The starting design is an 81-residue helical minibinder directed at an HTH luxR-type domain-containing protein from Sphingobacterium.

Target sequence: MPTLTKFEKLLIKKLSEGKSQREVSEELYKEGIKPNSLSSIEKYISDLRAKFGAKNMFHLGVMIGKLKV

Starting design: SERRARIERALRIGLSEYPENPEAAEAAREFARVLAEGGSESSERRYAEARARFEEKLRRVVSPEELDNIRESLEEAARAQ

Predicted starting complex, target first:
Amino acid sequence: MPTLTKFEKLLIKKLSEGKSQREVSEELYKEGIKPNSLSSIEKYISDLRAKFGAKNMFHLGVMIGKLKV
Amino acid sequence: SERRARIERALRIGLSEYPENPEAAEAAREFARVLAEGGSESSERRYAEARARFEEKLRRVVSPEELDNIRESLEEAARAQ
């Protein structure tokens, strides 16, 4: 399993709560956490998919569910 | 209910890309619910109906190949770790 940064874990947490990528961007902006633009969030999530080798976001969700802490 | 949790996680993360598609989201949620229920004879009919609606709604948004990959991912979540 790939190593996740603090920011990547935050993104995963918000996505797992059922938030759209735009909603994640808006929440990070309100919280003062950077980066927070939609294009940045889309890029980080694309990189996260690539890190896991996920075919789509549903597949990413399956792979994330296999993580143990 | 570990199966339900796995499917719901995959669904929530998967739908993050489709915030502007409520019909597709509804159909995906219904398909996921049927997958979580598992295999009675009434489940076979419900599976066929939910899958057909899911494919009808997602076909408007994704390619046939992407659709197959999404369906397979949800079914993977339903079956195993």

The binder sits on the target mainly through helices 1 and 4. Helix 1 lies across the target's Leu15 to Gln21 and its Met57 to Gly65, while helix 4 runs past the target's Asn56, Phe58, His59, Val62 and Lys66. All structures here are models, and computation, not measurement, decides whether a change helps, hurts or makes no difference to binding.

Each variant is built on, and compared with, the best design so far, called the template. Changes are always to the binder.

## Positions 69 and 73

With glutamine in place of Asn69 and leucine in place of Ser73, predicted affinity falls sharply. The backbone of Asn69 hydrogen-bonds to the target's Asn56, which Gln69 only grazes. Ser73 rests against the target's Phe58 and His59, and Leu73 keeps only His59. Contacts shift on helix 1 too, suggesting that extra bulk on helix 4 reseats the binder, though neither change can be singled out.

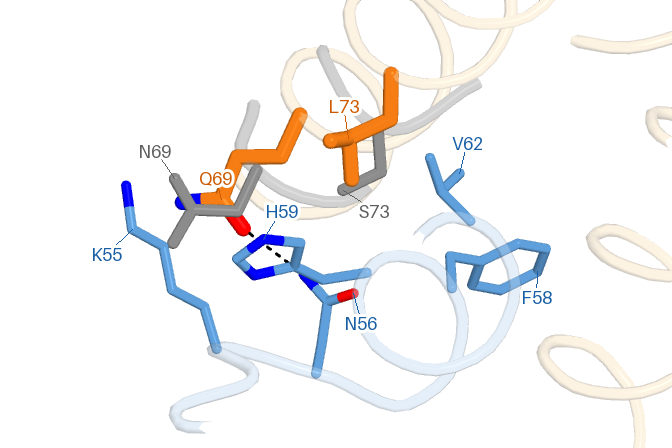
Gln69 and Leu73 near the target's Asn56, Phe58 and His59, with old side chains gray, new ones orange and target residues blue. Only one of the repeated predictions is pictured each time, with dashes for its possible hydrogen bonds; some don't hold up in repeat predictions, and the text doesn't count them.

## Positions 9 and 19

A variant with phenylalanine in place of both Arg9 and Pro19 is predicted to bind worse. Arg9, on helix 1, touches the target's Gly65, and Phe9 also reaches its Ile12, Ser16, Gly61 and Ile64. In the following loop, Phe19 adds the target's Lys19 to proline's contact with Ser20. However, the binder's Arg12 loses its hydrogen bond to the backbone of the target's Ser16. Either ring, or the loss of proline's rigidity, could be responsible.

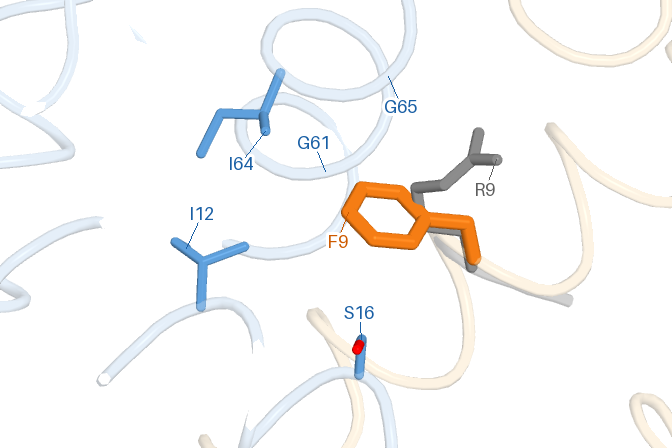
Phenylalanine in place of Arg9, with the target's Ile12, Ser16, Gly61, Ile64 and Gly65.

## Position 28

Leucine in place of Ala28, on helix 2, leaves predicted affinity about the same. Alanine has no lasting contact with the target, whereas leucine reaches its Phe58. The binder's Tyr18 also meets that ring, but its Leu15 loses it, so the packing seems rearranged more than improved. The template stays.

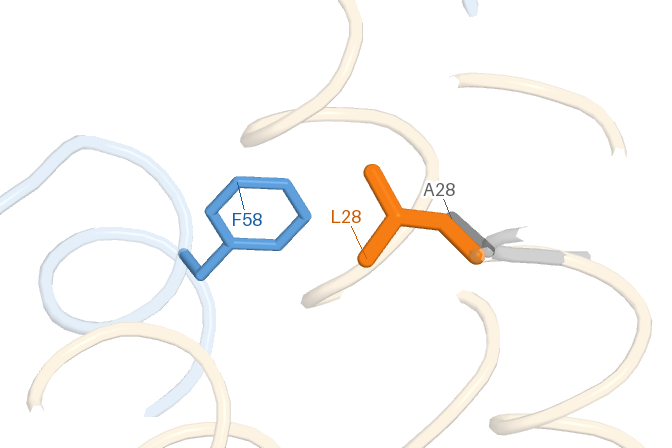
Leucine in place of Ala28, beside the target's Phe58.

## Positions 12 and 62

Aspartate in place of both Arg12 and the binder's Val62 brings a large fall in predicted affinity. Asp12 still touches the target's Gly18 but lacks arginine's hydrogen bond to the backbone of the target's Ser16. That backbone lies near a helix end, where exposed carbonyls generally suit a positive donor better than a carboxylate. Position 62 is in a loop with no steady target contact either way, although a charge there could disturb the binder's fold.

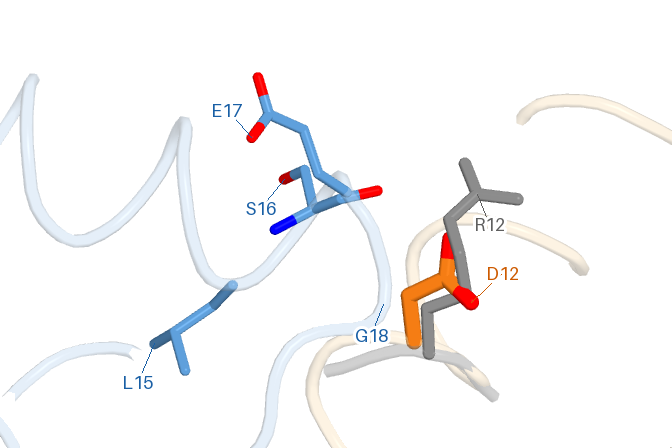
Aspartate in place of Arg12, with the target's Leu15, Ser16, Glu17 and Gly18.

## Position 76

Predicted affinity falls with tyrosine in place of Glu76. Both residues lie against the target's Val62 from helix 4, but only glutamate can form the salt bridge with its Lys66. The bridge from the binder's Glu17 to the target's Arg49 also disappears. An uncharged ring appears to be a poor exchange for an acid beside this lysine.

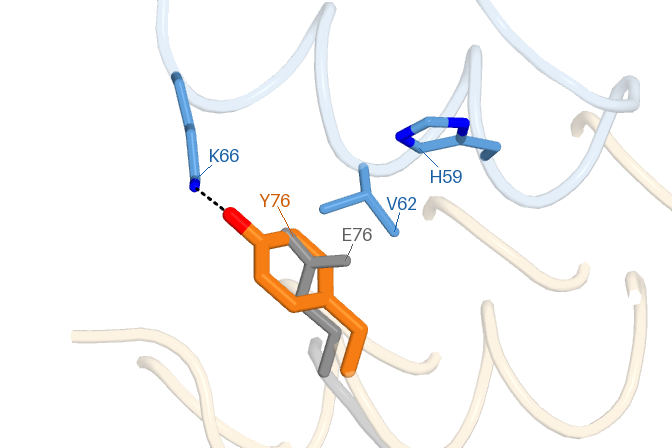
Tyrosine in place of Glu76, near the target's His59, Val62 and Lys66.

## Position 9

With leucine in place of Arg9, predicted affinity rises. Leucine gives up arginine's contact with the target's Gly65 and settles against its Ser16 and Ile64. A compact nonpolar side chain plausibly suits the surface of Ile64 better than a long charged one. The gain comes despite losing the salt bridge between the binder's Glu17 and the target's Arg49. This variant becomes the template.

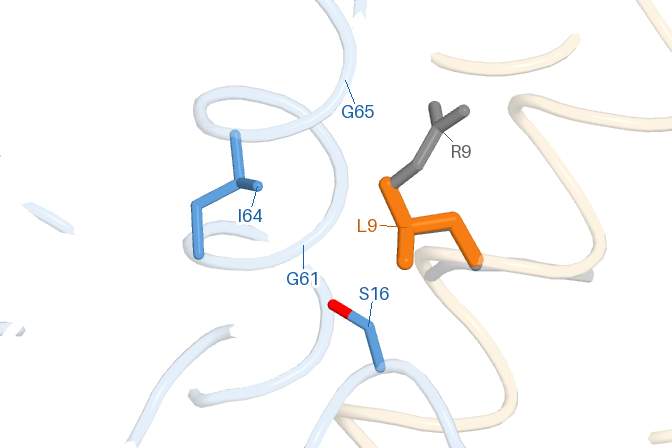
Leucine in place of Arg9, with the target's Ser16, Gly61, Ile64 and Gly65.

## Positions 11 and 22

Valine in place of Leu11, together with glutamate in place of Pro22, is predicted to bind worse. Position 11 only brushes the target's Phe58 with either residue, and position 22, on helix 2, stays clear of the target. The effect may be indirect: the binder's Arg12 and Ser73 lose their hydrogen bonds to the target's Ser16 and Asn56, respectively. The salt bridge to the target's Arg49 returns without rescuing the variant.

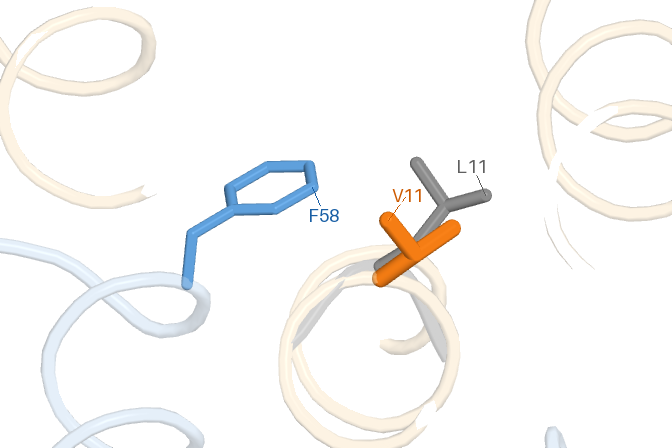
Valine in place of Leu11, near the target's Phe58.

## Position 70

Putting valine in place of Ile70 lowers predicted affinity. Isoleucine, on helix 4, leans on the target's Phe58, and valine touches both that ring and the target's Asn56. The contacts alone do not explain the fall, though a side chain one carbon smaller may fill the space less snugly.

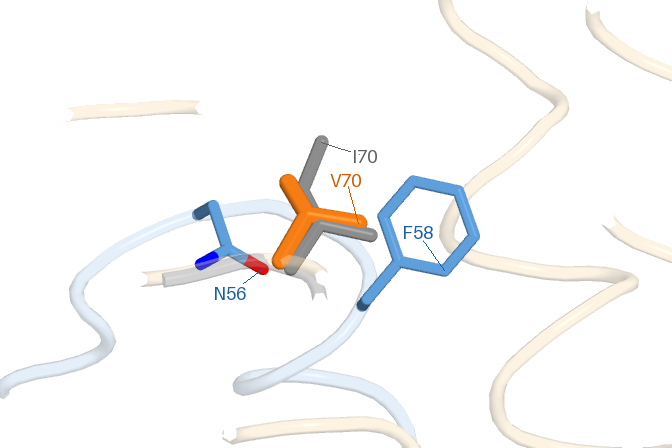
Valine in place of Ile70, beside the target's Asn56 and Phe58.

## Position 13

Predicted affinity holds roughly level with valine in place of Ile13. From helix 1, isoleucine sits among the target's Leu15, Ser16, Met57, Gly61 and Ile64. Valine lets go of Ser16 and Ile64 but picks up Leu60. This largely hydrophobic pocket seems to tolerate a smaller nonpolar occupant, and the template keeps isoleucine.

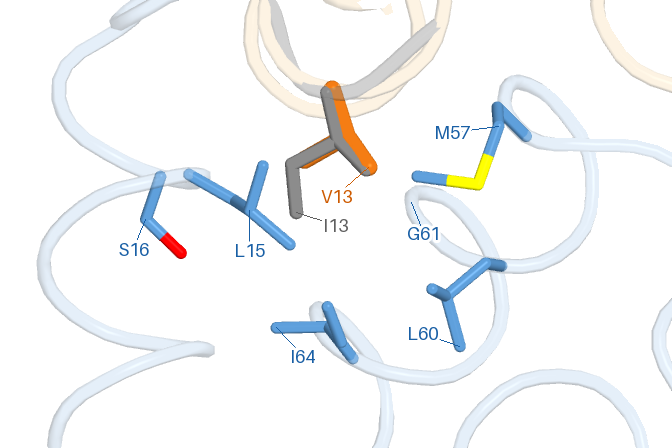
Valine in place of Ile13, among the target's Leu15, Ser16, Met57, Leu60, Gly61 and Ile64.

## Position 17

Asparagine in place of the binder's Glu17 makes little difference to predicted affinity. It preserves the contact with the target's Met57 and adds a hydrogen bond to its Gln21. The template already lacks the salt bridge to the target's Arg49, so removing the charge probably costs little, and the new bond brings no clear benefit. Glutamate stays.

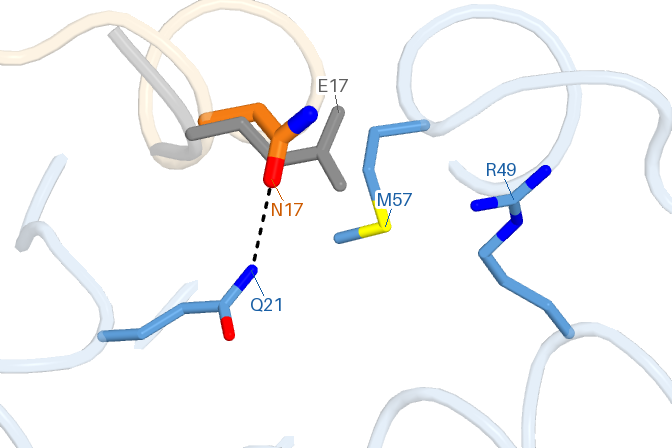
Asparagine in place of Glu17, with the target's Gln21, Arg49 and Met57.

## Position 13 again

Lysine in place of Ile13 is predicted to bind far worse. The modelling finds no reliable placement for this variant, so its contacts cannot be described. The likely problem is burying a charge where isoleucine meets the target's Leu15, Met57 and Ile64, none of which can compensate for the water that lysine would shed.

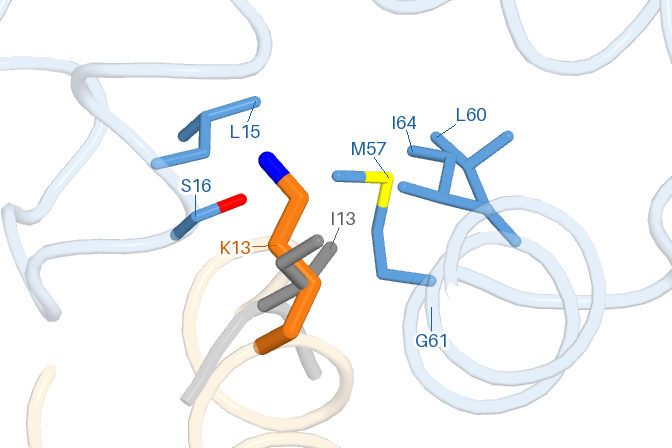
Lysine in place of Ile13, laid onto the template's pose, among the target's Leu15, Ser16, Met57, Leu60, Gly61 and Ile64.

## Position 76 again

With aspartate in place of Glu76, predicted affinity falls. The charge is unchanged, but the shorter side chain holds neither the salt bridge to the target's Lys66 nor the contact with its Val62. Taken with the tyrosine variant, this suggests that the position needs both a negative charge and glutamate's reach.

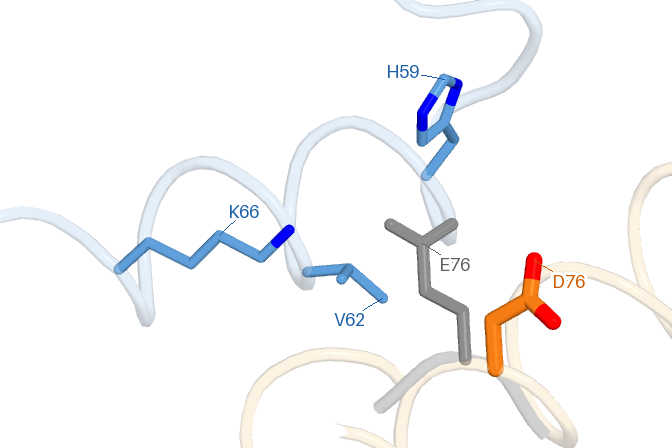
Aspartate in place of Glu76, near the target's His59, Val62 and Lys66.

## Position 77

Isoleucine in place of Ala77 causes a steep fall in predicted affinity. Alanine, on helix 4, hardly reaches the target's Val62, while isoleucine presses against it. Meanwhile, the binder's Ser73 loses its hold on the target's Asn56 and Phe58, and its Ile13 loses the target's Met57. The branched side chain may act as a wedge, making a local contact at the expense of the wider fit.

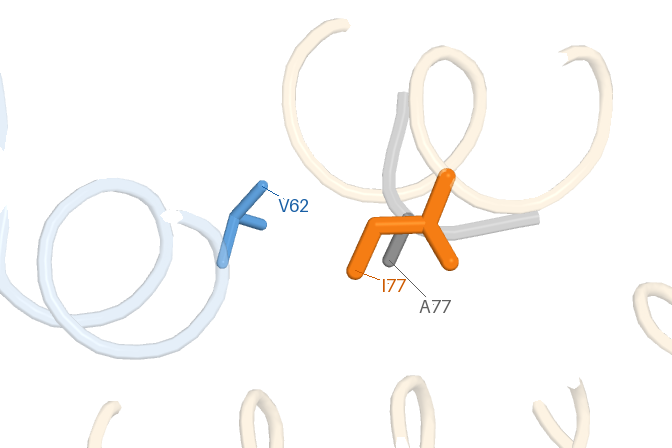
Isoleucine in place of Ala77, beside the target's Val62.

## Positions 10 and 70

A variant carrying leucine in place of both Ala10 and Ile70 is predicted to bind much worse, and its position on the target is uncertain. In the template, Ala10 lies just off the target's Phe58, Gly61 and Val62, and Ile70 rests on Phe58. Crowding at position 10 is a plausible cause, but the altered branching at position 70 may also contribute.

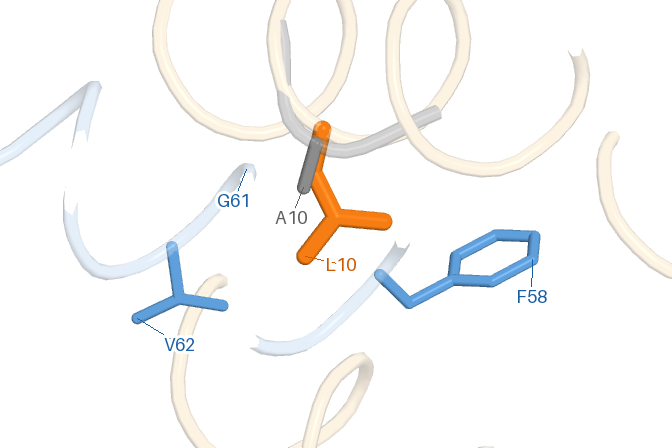
Leucine in place of Ala10, with the target's Phe58, Gly61 and Val62.

## Position 14

Predicted affinity drops steeply with asparagine in place of Gly14, and no dependable arrangement of the complex emerges. Glycine lightly touches the target's Met57 and Phe58. Having no side chain, it probably lets helix 1 approach this nonpolar surface closely, leaving little room for a polar amide.

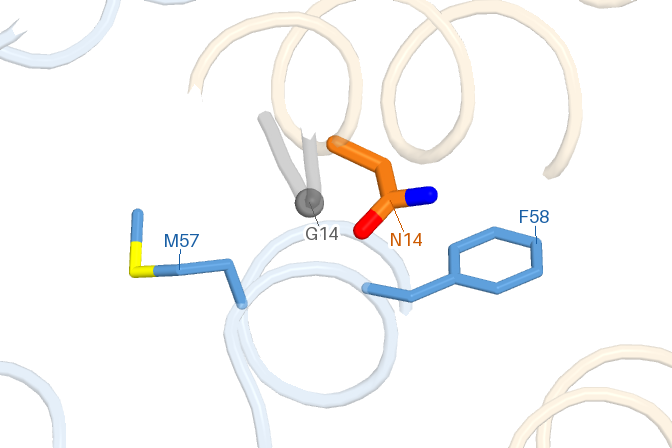
Asparagine in place of Gly14, next to the target's Met57 and Phe58.

## Positions 13 and 67

With phenylalanine in place of Ile13 and valine in place of Leu67, the binder is predicted to bind better. Phe13 keeps all of isoleucine's contacts and extends to the target's Ile12 and Leu60, and the binder's Ser16 gains a hydrogen bond to the target's Gln21. Position 67, on helix 4, makes no steady target contact before or after. Fuller occupation of the hydrophobic pocket is the likelier explanation, but neither change is tested alone. Both pass into the template.

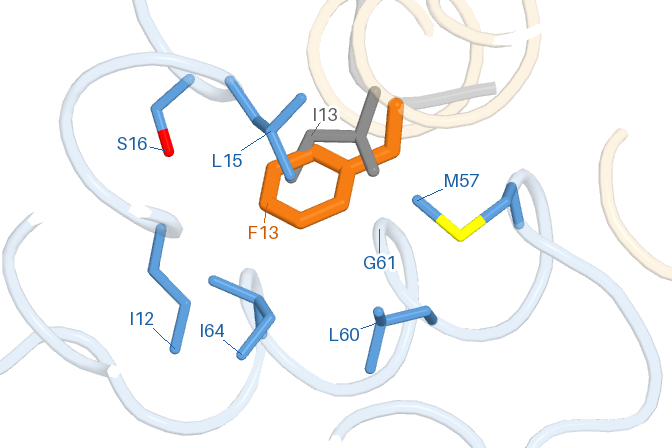
Phenylalanine in place of Ile13, among the target's Ile12, Leu15, Ser16, Met57, Leu60, Gly61 and Ile64.

## Position 69

Aspartate in place of Asn69 leaves predicted affinity essentially unchanged. The hydrogen bond to the target's Asn56 persists, as is reasonable for a bond made by the binder's backbone when the side chain keeps a similar size. The template retains asparagine.

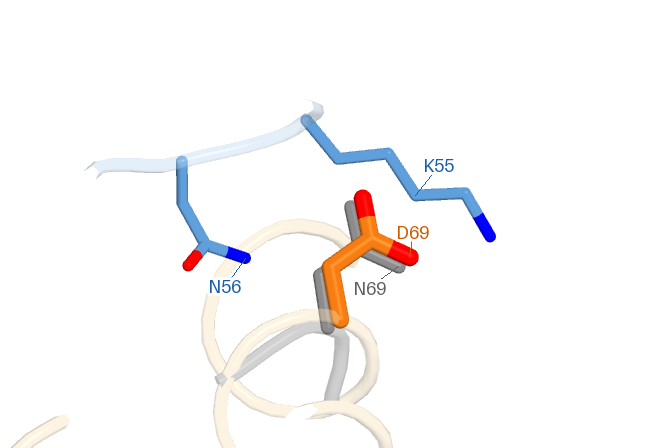
Aspartate in place of Asn69, near the target's Lys55 and Asn56.

## Position 37

A variant with aspartate in place of Glu37 is predicted to bind about as well as the template. Neither acid makes a lasting contact with the target from this spot on helix 2, so shortening the side chain presumably matters little. The change is not kept.

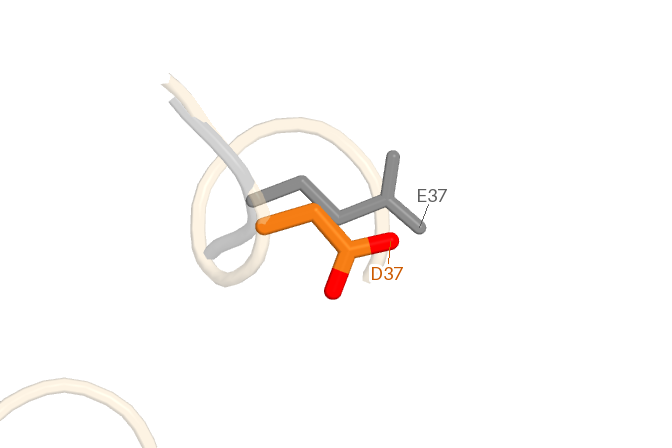
Aspartate in place of Glu37, with no target residue close enough to be drawn.

## The final design and what the predictions favor

The best design carries leucine in place of Arg9, phenylalanine in place of Ile13 and valine in place of Leu67. It is predicted to bind far better than the starting design, with a confidently modelled interface.

Final design: SERRARIELALRFGLSEYPENPEAAEAAREFARVLAEGGSESSERRYAEARARFEEKLRRVVSPEEVDNIRESLEEAARAQ

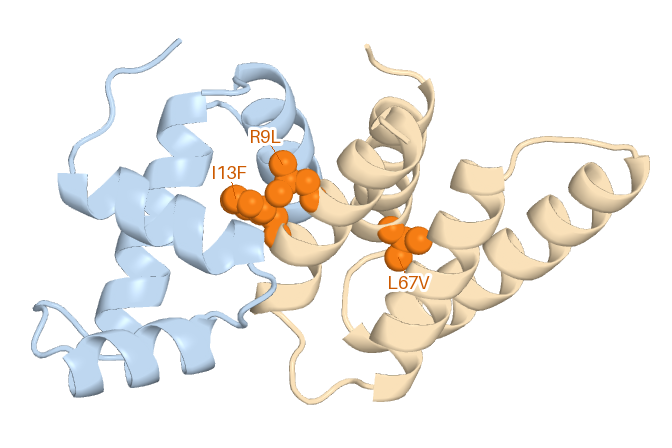
The whole final complex, with the target pale blue, the binder pale orange and the side chains that differ from the start as orange spheres.

On helix 1, the predictions favor nonpolar residues at binder positions 9 and 13. Leucine at 9 covers the target's Ile64, and position 13 fills the pocket lined by the target's Leu15, Met57, Leu60 and Ile64, with phenylalanine in the best design. The binder's Arg12 and Ser16 supply neighboring hydrogen bonds, while position 17 accepts glutamate or asparagine.

Around the target's Phe58, the favored arrangement has the binder's Leu15, Ile70 and Leu74 against the ring, with isoleucine preferred to valine at 70. The backbone at position 69 and the small, polar Ser73 bond to the target's Asn56, and position 76 calls for glutamate to reach the target's Lys66.

The predictions argue against a charge in the position 13 pocket, a shorter or uncharged residue at 76, and added bulk at Gly14 or Ala77. Enlarging Ala10 or Ser73 and putting an acid at 12 also look risky, though each is seen only alongside another change.